Side-chain changes in an antibody Fv modelled against a PadR C-terminal domain-containing protein

Target, transcription regulator PadR C-terminal domain-containing protein: MLLRLRAAAVVGTDGLEADLRRHRELHARQLAEYREIERRDFPPGKDGPEDRLRHLVLRAGIDLETFWTQWLDHALSEFARLPDTARE

Starting Fv, numbered sequentially along each chain: VH: EVQLQQSGAELVKPGASVKLSCTASGFEFTDYDIHWVKQRPEQGLEWIGRIRPGNGDTRYDPKFQGKATITADTSSNSAYLQVSSLTSEDTAVYYCARGIIFINNLNYWGQGTSVTVSS VL: DIQMTQTTSSLSASLGDRVTISCRASQDIRLNVNWYQQKPDGTVKLLIYYSYMLRSGVPSRFSGSGSGTDYSLTISNLEQEDVATYFCQQDFSYPLTFGGGTKLEIK

This is the structural model for those sequences.
């Protein structure tokens, strides 16, 4: 994905927007699933040592998917600002 | 660029209905949810609900069930808010806003539409 | 419904100041809070999402923090363009709910 974005300035952007949208949707779905797991499996008050360690791992996933979802949305907004000739 | 262009101000009588529009540009309309938010004078923001234009799915705050109806038209990239049985409590600025599907932060907002309910 | 409370409805500060705006949720919302800026002309922009993540294009003098029920937005080095009303909003569960807003003015 990132390598293809760098190459787009040289070889064109064919199919790139569709790939960016697909990746954003995959990450957004994964983020929603992780947030549901957090709500279900780590309710307030469930904070024993083992629970805290498992929750920490889940939070790393949530942070990662939050970053990618928002970064890809930003990238799509930047793609929409390109001249039409750069997007063919 | 991402834009949400809302329809113009409305002056309406109590008991009537109003239908507000929100036209999207600069993004794939069916990739996002469109949310509606109410702001009464000197008050905070109230979430009314949202629509997922790609499949027509809607979700509402229970306070607005039966009062507000959200629709979308993918051929015109537009979402609509209809508010029925208008009273003075419906005098407000109404915003549309865009969220990524499954994500409920509202990352682009329209300019707002002022609705005044006056007898 | 999750209630979001901003107890400070208005703030006055000087250019260059550091200001902090507080927001409290009626329950633990696990960092699921967003911050919006509403300019006097009614323009609304997302500043911060997921408690601390800065939206692309938002100046780095804005930051967010907090956990559990207590969250805050901090503006360092206050500028004239920061005159606005600031809202917190939870996206932990439906219905989405907003704080009452904190109006920031330059004295």
């Amino acid at each position: 994905m990132l390598l293809r974005l760098r190459a787009a300035a040289v070889v064109g952007t064919d199919g790139l927007e569709a790939d960016l949208r697909r990746h954003r949707e995959l990450h957004a779905r994964q983020l929603a699933e992780y947030r549901e797991i957090e709500r279900r499996d780590f309710p307030p008050g469930k904070d024993g040592p083992e629970d805290r360690l498992r929750h920490l791992v889940l939070r790393a996933g949530i942070d990662l998917e939050t970053f990618w979802t928002q970064w890809l949305d930003h990238a799509l907004s930047e793609f929409a600002r390109l001249p039409d000739t750069a997007r063919e | 660029e991402v834009q949400l262009q809302q329809s113009g101000a409305e002056l309406v009588k109590p008991g009537a209905s109003v239908k507000l529009s929100c036209t999207a540009s600069g993004f794939e309309f069916t990739d996002y949810d469109i949310h509606w938010v109410k702001q009464r004078p000197e008050q905070g923001l109230e979430w009314i609900g949202r629509i997922r234009p790609g499949n027509g799915d809607t979700r509402y705050d229970p306070k607005f069930q039966g009062k507000a109806t959200i629709t979308a038209d993918t051929s015109s990239n537009s979402a609509y808010l209809q508010v029925s049985s208008l009273t003075s409590e419906d005098t407000a600025v109404y915003y549309c806003a865009r969220g990524i599907i499954f994500i409920n932060n509202l990352n682009y907002w329209g300019q707002g539409t002022s609705v005044t309910v006056s007898s | 419904d999750i209630q979001m409370t901003q107890t400070t409805s208005s703030l006055s500060a000087s250019l260059g100041d550091r200001v902090t705006i507080s927001c409290r949720a009626s329950q633990d919302i696990r960092l699921n809070v967003n911050w919006y800026q509403q300019k006097p002309d009614g323009t609304v922009k997302l500043l911060i999402y997921y408690s601390y993540m800065l939206r692309s294009g938002v100046p780095s003098r804005f930051s967010g923090s907090g956990s559990g029920t207590d969250y805050s937005l901090t503006i360092s080095n206050l500028e004239q363009e920061d005159v606005a009303t600031y809202f917190c909003q939870q996206d932990f569960s439906y219905p989405l709910t907003f704080g009452g807003g904190t109006k920031l003015e330059i004295k």

All structures and binding outcomes below were computed by a prediction model rather than measured.

1. VL Y49W enlarged a framework aromatic residue whose contacts were unknown, as the starting Fv could not be placed reliably on the target. Predicted affinity was lower than that of this initial baseline. The variant's placement was also uncertain, leaving the loss unexplained, and Tyr49 was retained.

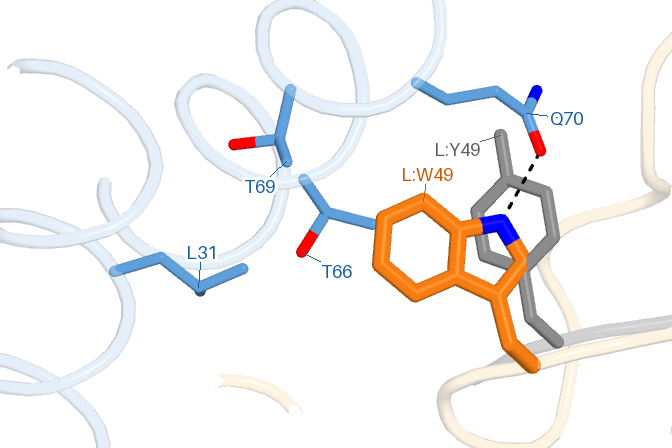
VL Y49W near target Thr66 and Gln70, with the old side chain gray, the new one orange and target residues blue. The close-ups each come from a single predicted structure, whose polar contacts are dashed; the text goes by what most predictions agree on, which may be fewer bonds.

2. VH Y32N replaced a CDR-H1 tyrosine, likewise without assignable contacts, with a small amide. The prediction read as a large gain in affinity. The Fv now had a defined position, with VH Asn32 hydrogen-bonded to target Arg24. A compact hydrogen-bond acceptor probably suited the guanidinium group better than a bulky ring. This variant became the baseline.

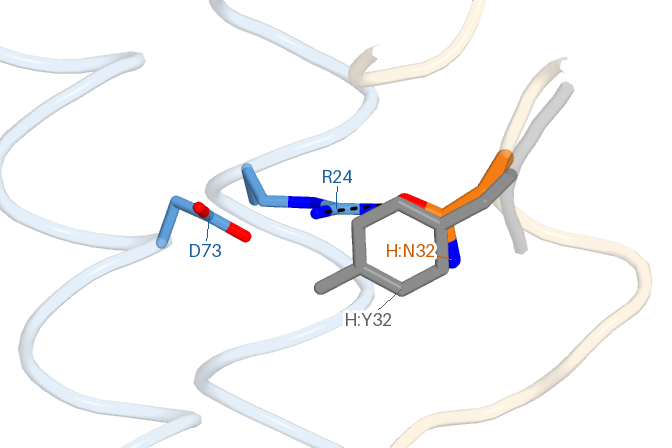
VH Y32N with target Arg24 and Asp73.

3. VH N32Y and R98K were combined with VL N32S and F92L. VH Asn32 had bonded to target Arg24, and VH Arg98 (CDR-H3) had formed a salt bridge with target Asp73 while lying near Arg24. VL Asn32 (CDR-L1) had bonded to target Arg35, and VL Phe92 (CDR-L3) had made packing and backbone contacts with target Arg39. Following these changes, modelled binding was severely impaired. No reliable placement remained. Restoring VH Tyr32 may alone have sufficed, given variant 2. The baseline stood.

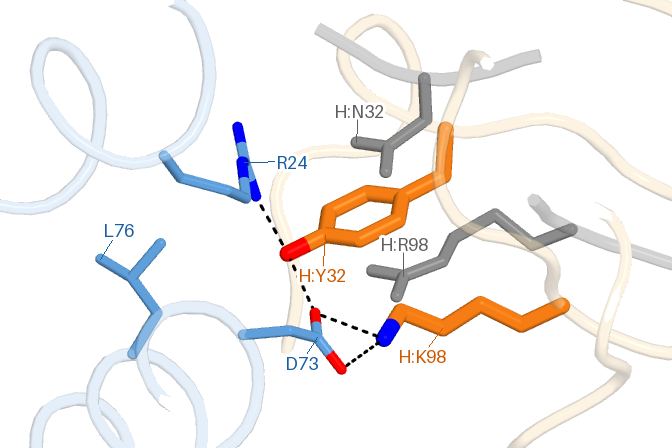
VH N32Y and R98K with target Arg24, Asp73 and Leu76.

4. VH F102M, I103T and N105S in CDR-H3 accompanied VL S93Y in CDR-L3. Phe102 and Ile103 had together covered target Ala28, Arg29, Leu31 and Ala32, whereas Asn105 and Ser93 had only grazed target Gln70 and Arg39, respectively. In brief, the computed outcome was much worse. The complex became indeterminate, plausibly because flexible methionine and polar threonine fitted this largely nonpolar patch poorly, although no change was isolated. None was kept.

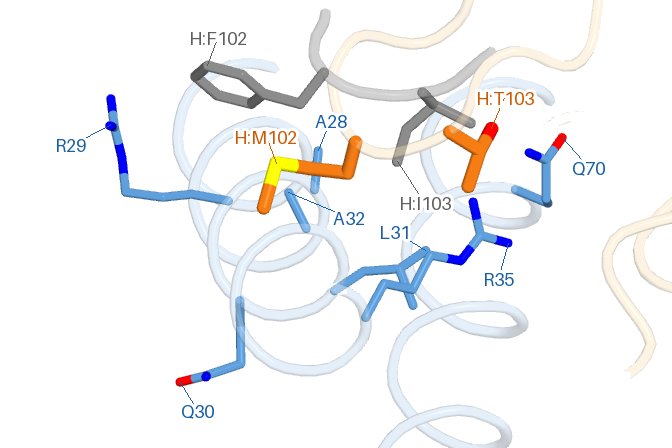
VH F102M and I103T, laid onto the baseline pose, with target Ala28, Arg29, Leu31 and Ala32.

5. VL Y49L was paired with VL S56F in CDR-L2. Tyr49 had rested on target Thr66 and Gln70, and Ser56 on target His74. Relative to the baseline, the pair strengthened the predicted association. Leu49 made only light contact, while Phe56 spread over target Gln70, Trp71 and His74. VL Tyr52 gained a hydrogen bond to target Asp63, and VL Arg30 lost one to target His55. Added aromatic packing was a likely but unseparated contributor. Both changes were carried forward.

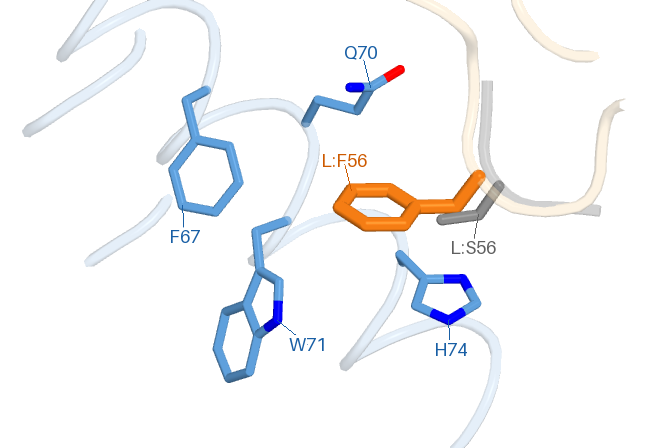
VL S56F with target Phe67, Gln70, Trp71 and His74.

6. VH D31E (CDR-H1) was combined with VL F92W. Asp31 had formed a salt bridge with target Arg21 and a backbone hydrogen bond to Arg24, close to the like-charged Glu25; Phe92 had engaged target Arg39. Predicted affinity appeared about the same as the baseline's. Glu31 kept both bonds without approaching Glu25, and Trp92 extended its packing to target Glu38. The substitutions may have been too conservative to matter here, or may have offset each other. Neither was kept.

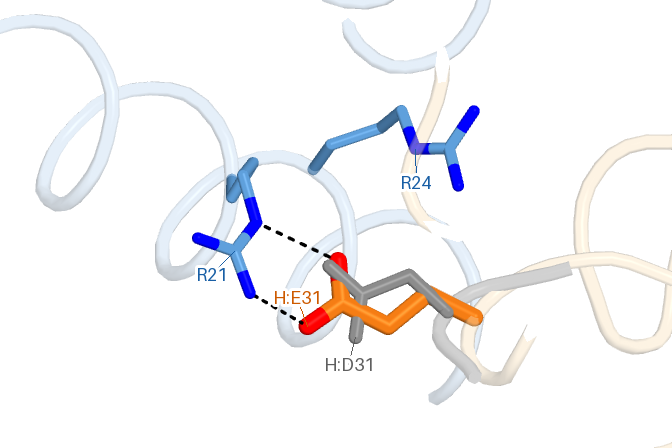
VH D31E with target Arg21 and Arg24.

7. VH I100N placed an amide in CDR-H3 where isoleucine had packed against target Arg24, Thr69 and Asp73. The model indicated a large loss of affinity. Asn100 merely brushed Arg24 and Ala28, while VH Asp31 lost its backbone bond to Arg24 and VH Ile103 shifted from target Ala28 to Arg35. Despite its polar surroundings, this site seemed to require hydrocarbon bulk against the target's side-chain stems. Ile100 was retained.

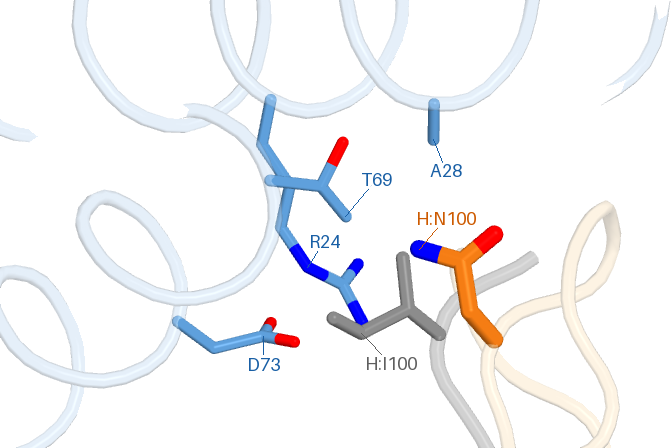
VH I100N with target Arg24, Ala28, Thr69 and Asp73.

8. VH N107E (CDR-H3) was introduced with VL L31G (CDR-L1), Y52R (CDR-L2) and F92W. Asn107 and Tyr52 had hydrogen-bonded to target Asp73 and Asp63, respectively; Leu31 had packed on target Arg59, and Phe92 on Arg39. After these changes, the complex showed improved predicted binding. Arg52 formed a salt bridge with Asp63, and Trp92 covered both Glu38 and Arg39. Glu107 made only marginal contact, Gly31 made no persistent contact, and VL Asn32 lost its bond to target Arg35. Charge pairing and broader packing may have outweighed these losses. All four changes entered the baseline.

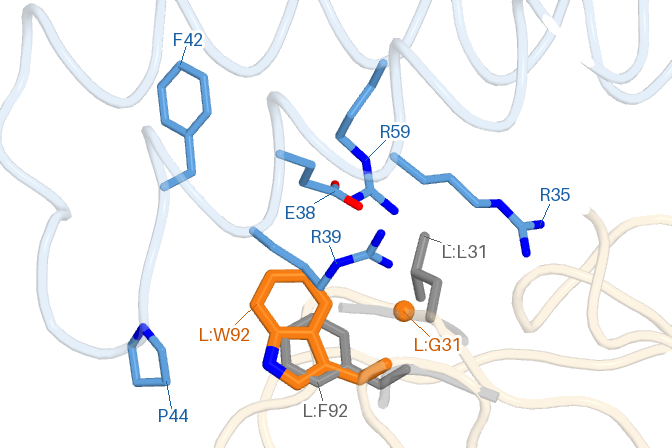
VL F92W and L31G with target Glu38, Arg39 and Arg59.

9. VL W92F reverted only the tryptophan, which had lain against target Glu38 and Arg39. The predicted result was, in a word, worse. Phe92 kept its Arg39 contacts but no longer packed on Glu38, and VH Ile103 lost contact with target Ala32. The indole's larger surface therefore seemed useful in this background, although variant 6 had shown no net benefit alongside VH D31E. Trp92 stayed.

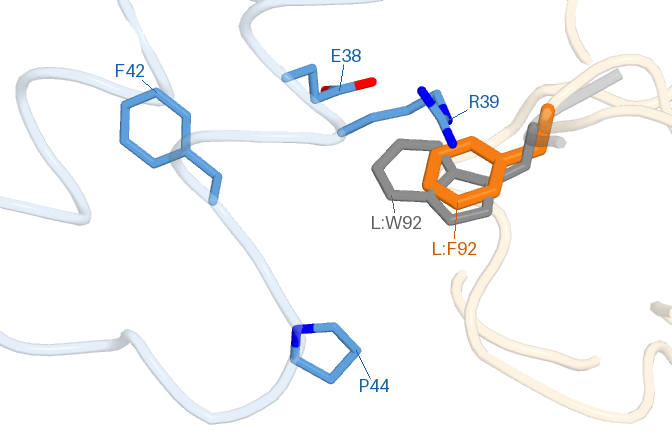
VL W92F with target Glu38 and Arg39.

10. VH D31T, I100N, N105S and Y108V were made together. Asp31 had bonded to target Arg21 and Arg24, and Ile100 had packed on Arg24, Thr69 and Asp73; Asn105 and Tyr108 in CDR-H3 had touched the target only lightly. Against the baseline, the modelled association was greatly weakened. Asn100 kept faint contacts, and the other new residues had no stable ones. I100N had been damaging alone, and losing the Arg21 salt bridge may have compounded it. The set was discarded.

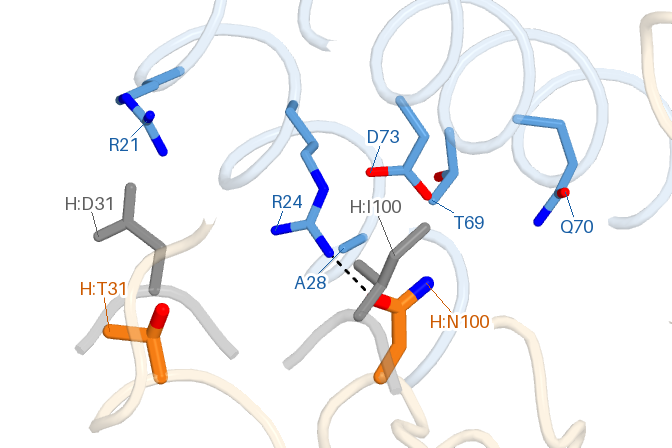
VH I100N and D31T with target Arg21, Arg24, Thr69 and Asp73.

11. VL D28N neutralized a CDR-L1 aspartate that had packed on target Pro44 near the like-charged Asp47. Computed affinity seemed essentially equal to that of the baseline. Asn28 preserved the packing and removed the charge opposition, suggesting that repulsion at this target loop had cost little. The baseline was unchanged.

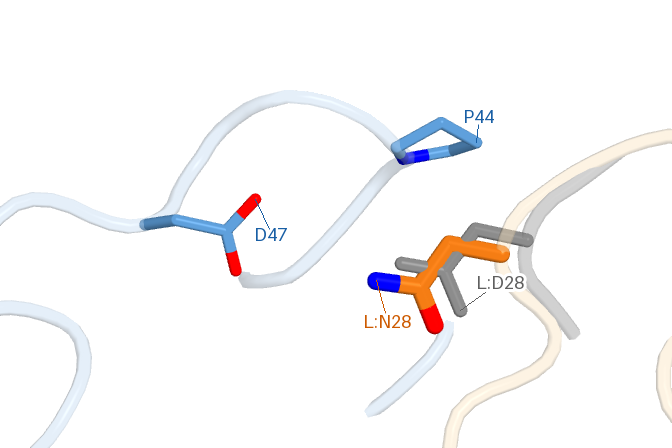
VL D28N with target Pro44 and Asp47.

12. VH I100P and F102M were combined with VL Y50R and F56P in CDR-L2. Ile100 had packed on target Arg24, Thr69 and Asp73, and Phe102 on Ala28 and Arg29. Tyr50 had bonded to target Glu38 and packed on Ile62, while Phe56 had covered Phe67, Gln70, Trp71 and His74. The calculation pointed to a large drop in affinity. Pro100 made only glancing contact, Met102 moved to Ala32, and Pro56 lost Phe67 and Trp71. Arg50 paired with target Asp63 but approached Arg35 and Arg59. Reduced packing and charge repulsion probably both contributed, and nothing was kept.

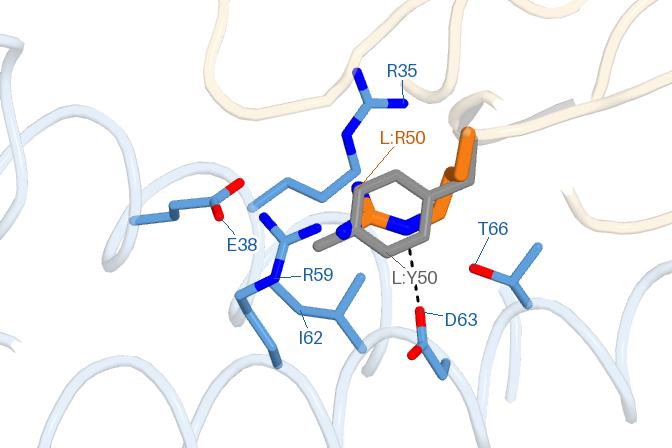
VL Y50R with target Arg35, Glu38, Arg59, Ile62 and Asp63.

13. VH R98K and N105S accompanied VL R30W (CDR-L1) and Y50K. Arg98 had paired with target Asp73, Asn105 had been peripheral, and Tyr50 had engaged target Glu38 and Ile62. Arg30 had hydrogen-bonded to the backbone of target Phe42, Pro43 and Lys46, paired with Asp47 and packed on His55. With these changes, predicted binding was severely impaired. The Fv could not be positioned confidently. Tryptophan could hardly have reproduced arginine's bonding network, though its share of the loss was unknown. The baseline was retained.

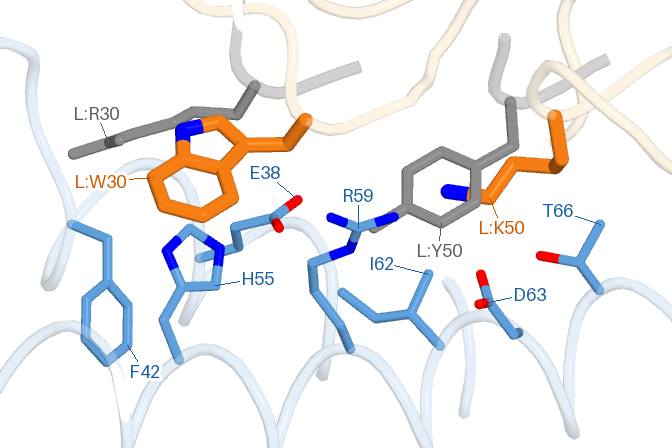
VL R30W and Y50K with target Glu38, Phe42, His55 and Ile62.

14. VH R98Y was combined with VL D28L, R30I and W92Q. Arg98 had paired with target Asp73, Asp28 and Arg30 had engaged the target loop from Phe42 to Asp47, and Trp92 had covered Glu38 and Arg39. Summed up, the prediction was far worse. No dependable complex emerged, possibly because both salt-bridging arginines and the indole were removed at once. The changes were dropped.

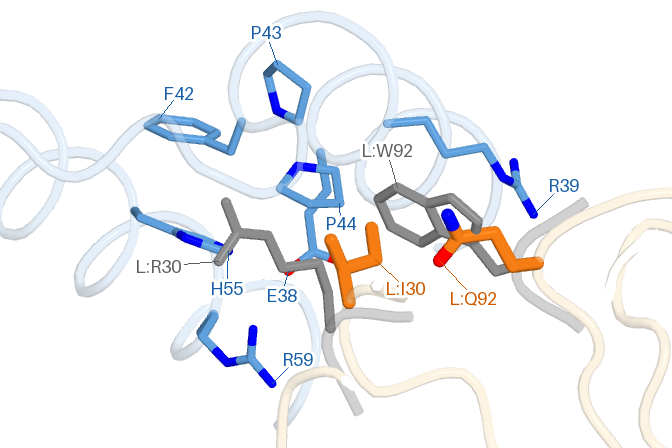
VL R30I and W92Q with target Glu38, Arg39, Phe42, Pro43 and Pro44.

15. VH E28D and D31N in CDR-H1 were joined by VL D28Y and R55L (CDR-L2). VH Glu28 had packed on target Arg21, the salt-bridge partner of VH Asp31. VL Asp28 had rested on target Pro44, and VL Arg55 had skimmed Gln70. Compared with the baseline, the expected association was much weaker. Placement was again uncertain. Shortening one acid and neutralizing the other may have released Arg21, but the VL changes could also have contributed. None was adopted.

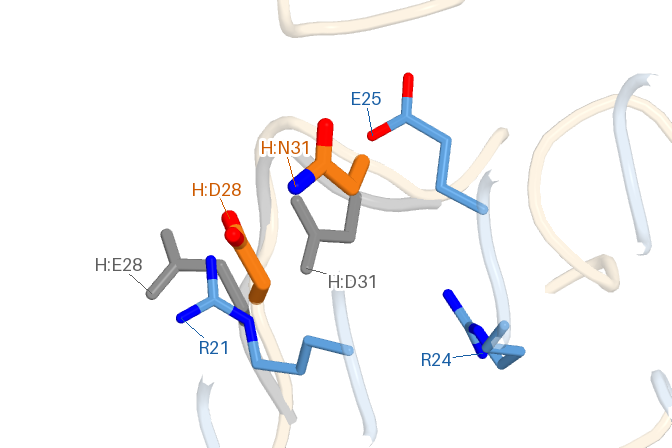
VH D31N and E28D, laid onto the baseline pose, with target Arg21, Arg24 and Glu25.

Variant 8 was the best design overall, with a confidently modelled interface and far better predicted binding than the starting Fv. It carried VH Y32N and N107E, and VL L31G, Y49L, Y52R, S56F and F92W.

Final Fv: VH: EVQLQQSGAELVKPGASVKLSCTASGFEFTDNDIHWVKQRPEQGLEWIGRIRPGNGDTRYDPKFQGKATITADTSSNSAYLQVSSLTSEDTAVYYCARGIIFINNLEYWGQGTSVTVSS VL: DIQMTQTTSSLSASLGDRVTISCRASQDIRGNVNWYQQKPDGTVKLLILYSRMLRFGVPSRFSGSGSGTDYSLTISNLEQEDVATYFCQQDWSYPLTFGGGTKLEIK

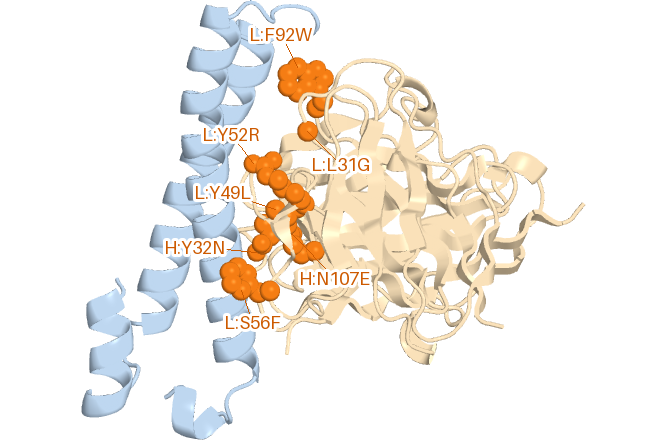
The final complex, with the target pale blue, the Fv pale orange and side chains that differ from the start as orange spheres.

On the evidence of single changes, the predictions favored a small amide at VH 32 beside target Arg24, hydrophobic isoleucine at VH 100 against Arg24, Thr69 and Asp73, and, in the final background, tryptophan at VL 92 over Glu38 and Arg39.

Grouped changes suggested, less firmly, a preference for nonpolar bulk at VH 102 and 103 over target Ala28 to Ala32, phenylalanine at VL 56 against Phe67, Trp71 and His74, and tyrosine at VL 50 by Glu38 and Ile62. They also favored complementary charges: an acid at VH 31 for target Arg21, and arginines at VH 98 for Asp73, VL 52 for Asp63 and VL 30 for Asp47 and the adjoining loop backbone. VL Asp91 paired with target Arg35 but was never varied.

Removing the charge at VL 28 made little predicted difference. The models argued against tyrosine at VH 32, a small polar residue at VH 100 and, more tentatively, tryptophan at VL 49, positive charge at VL 50 or loss of the salt-bridging arginines.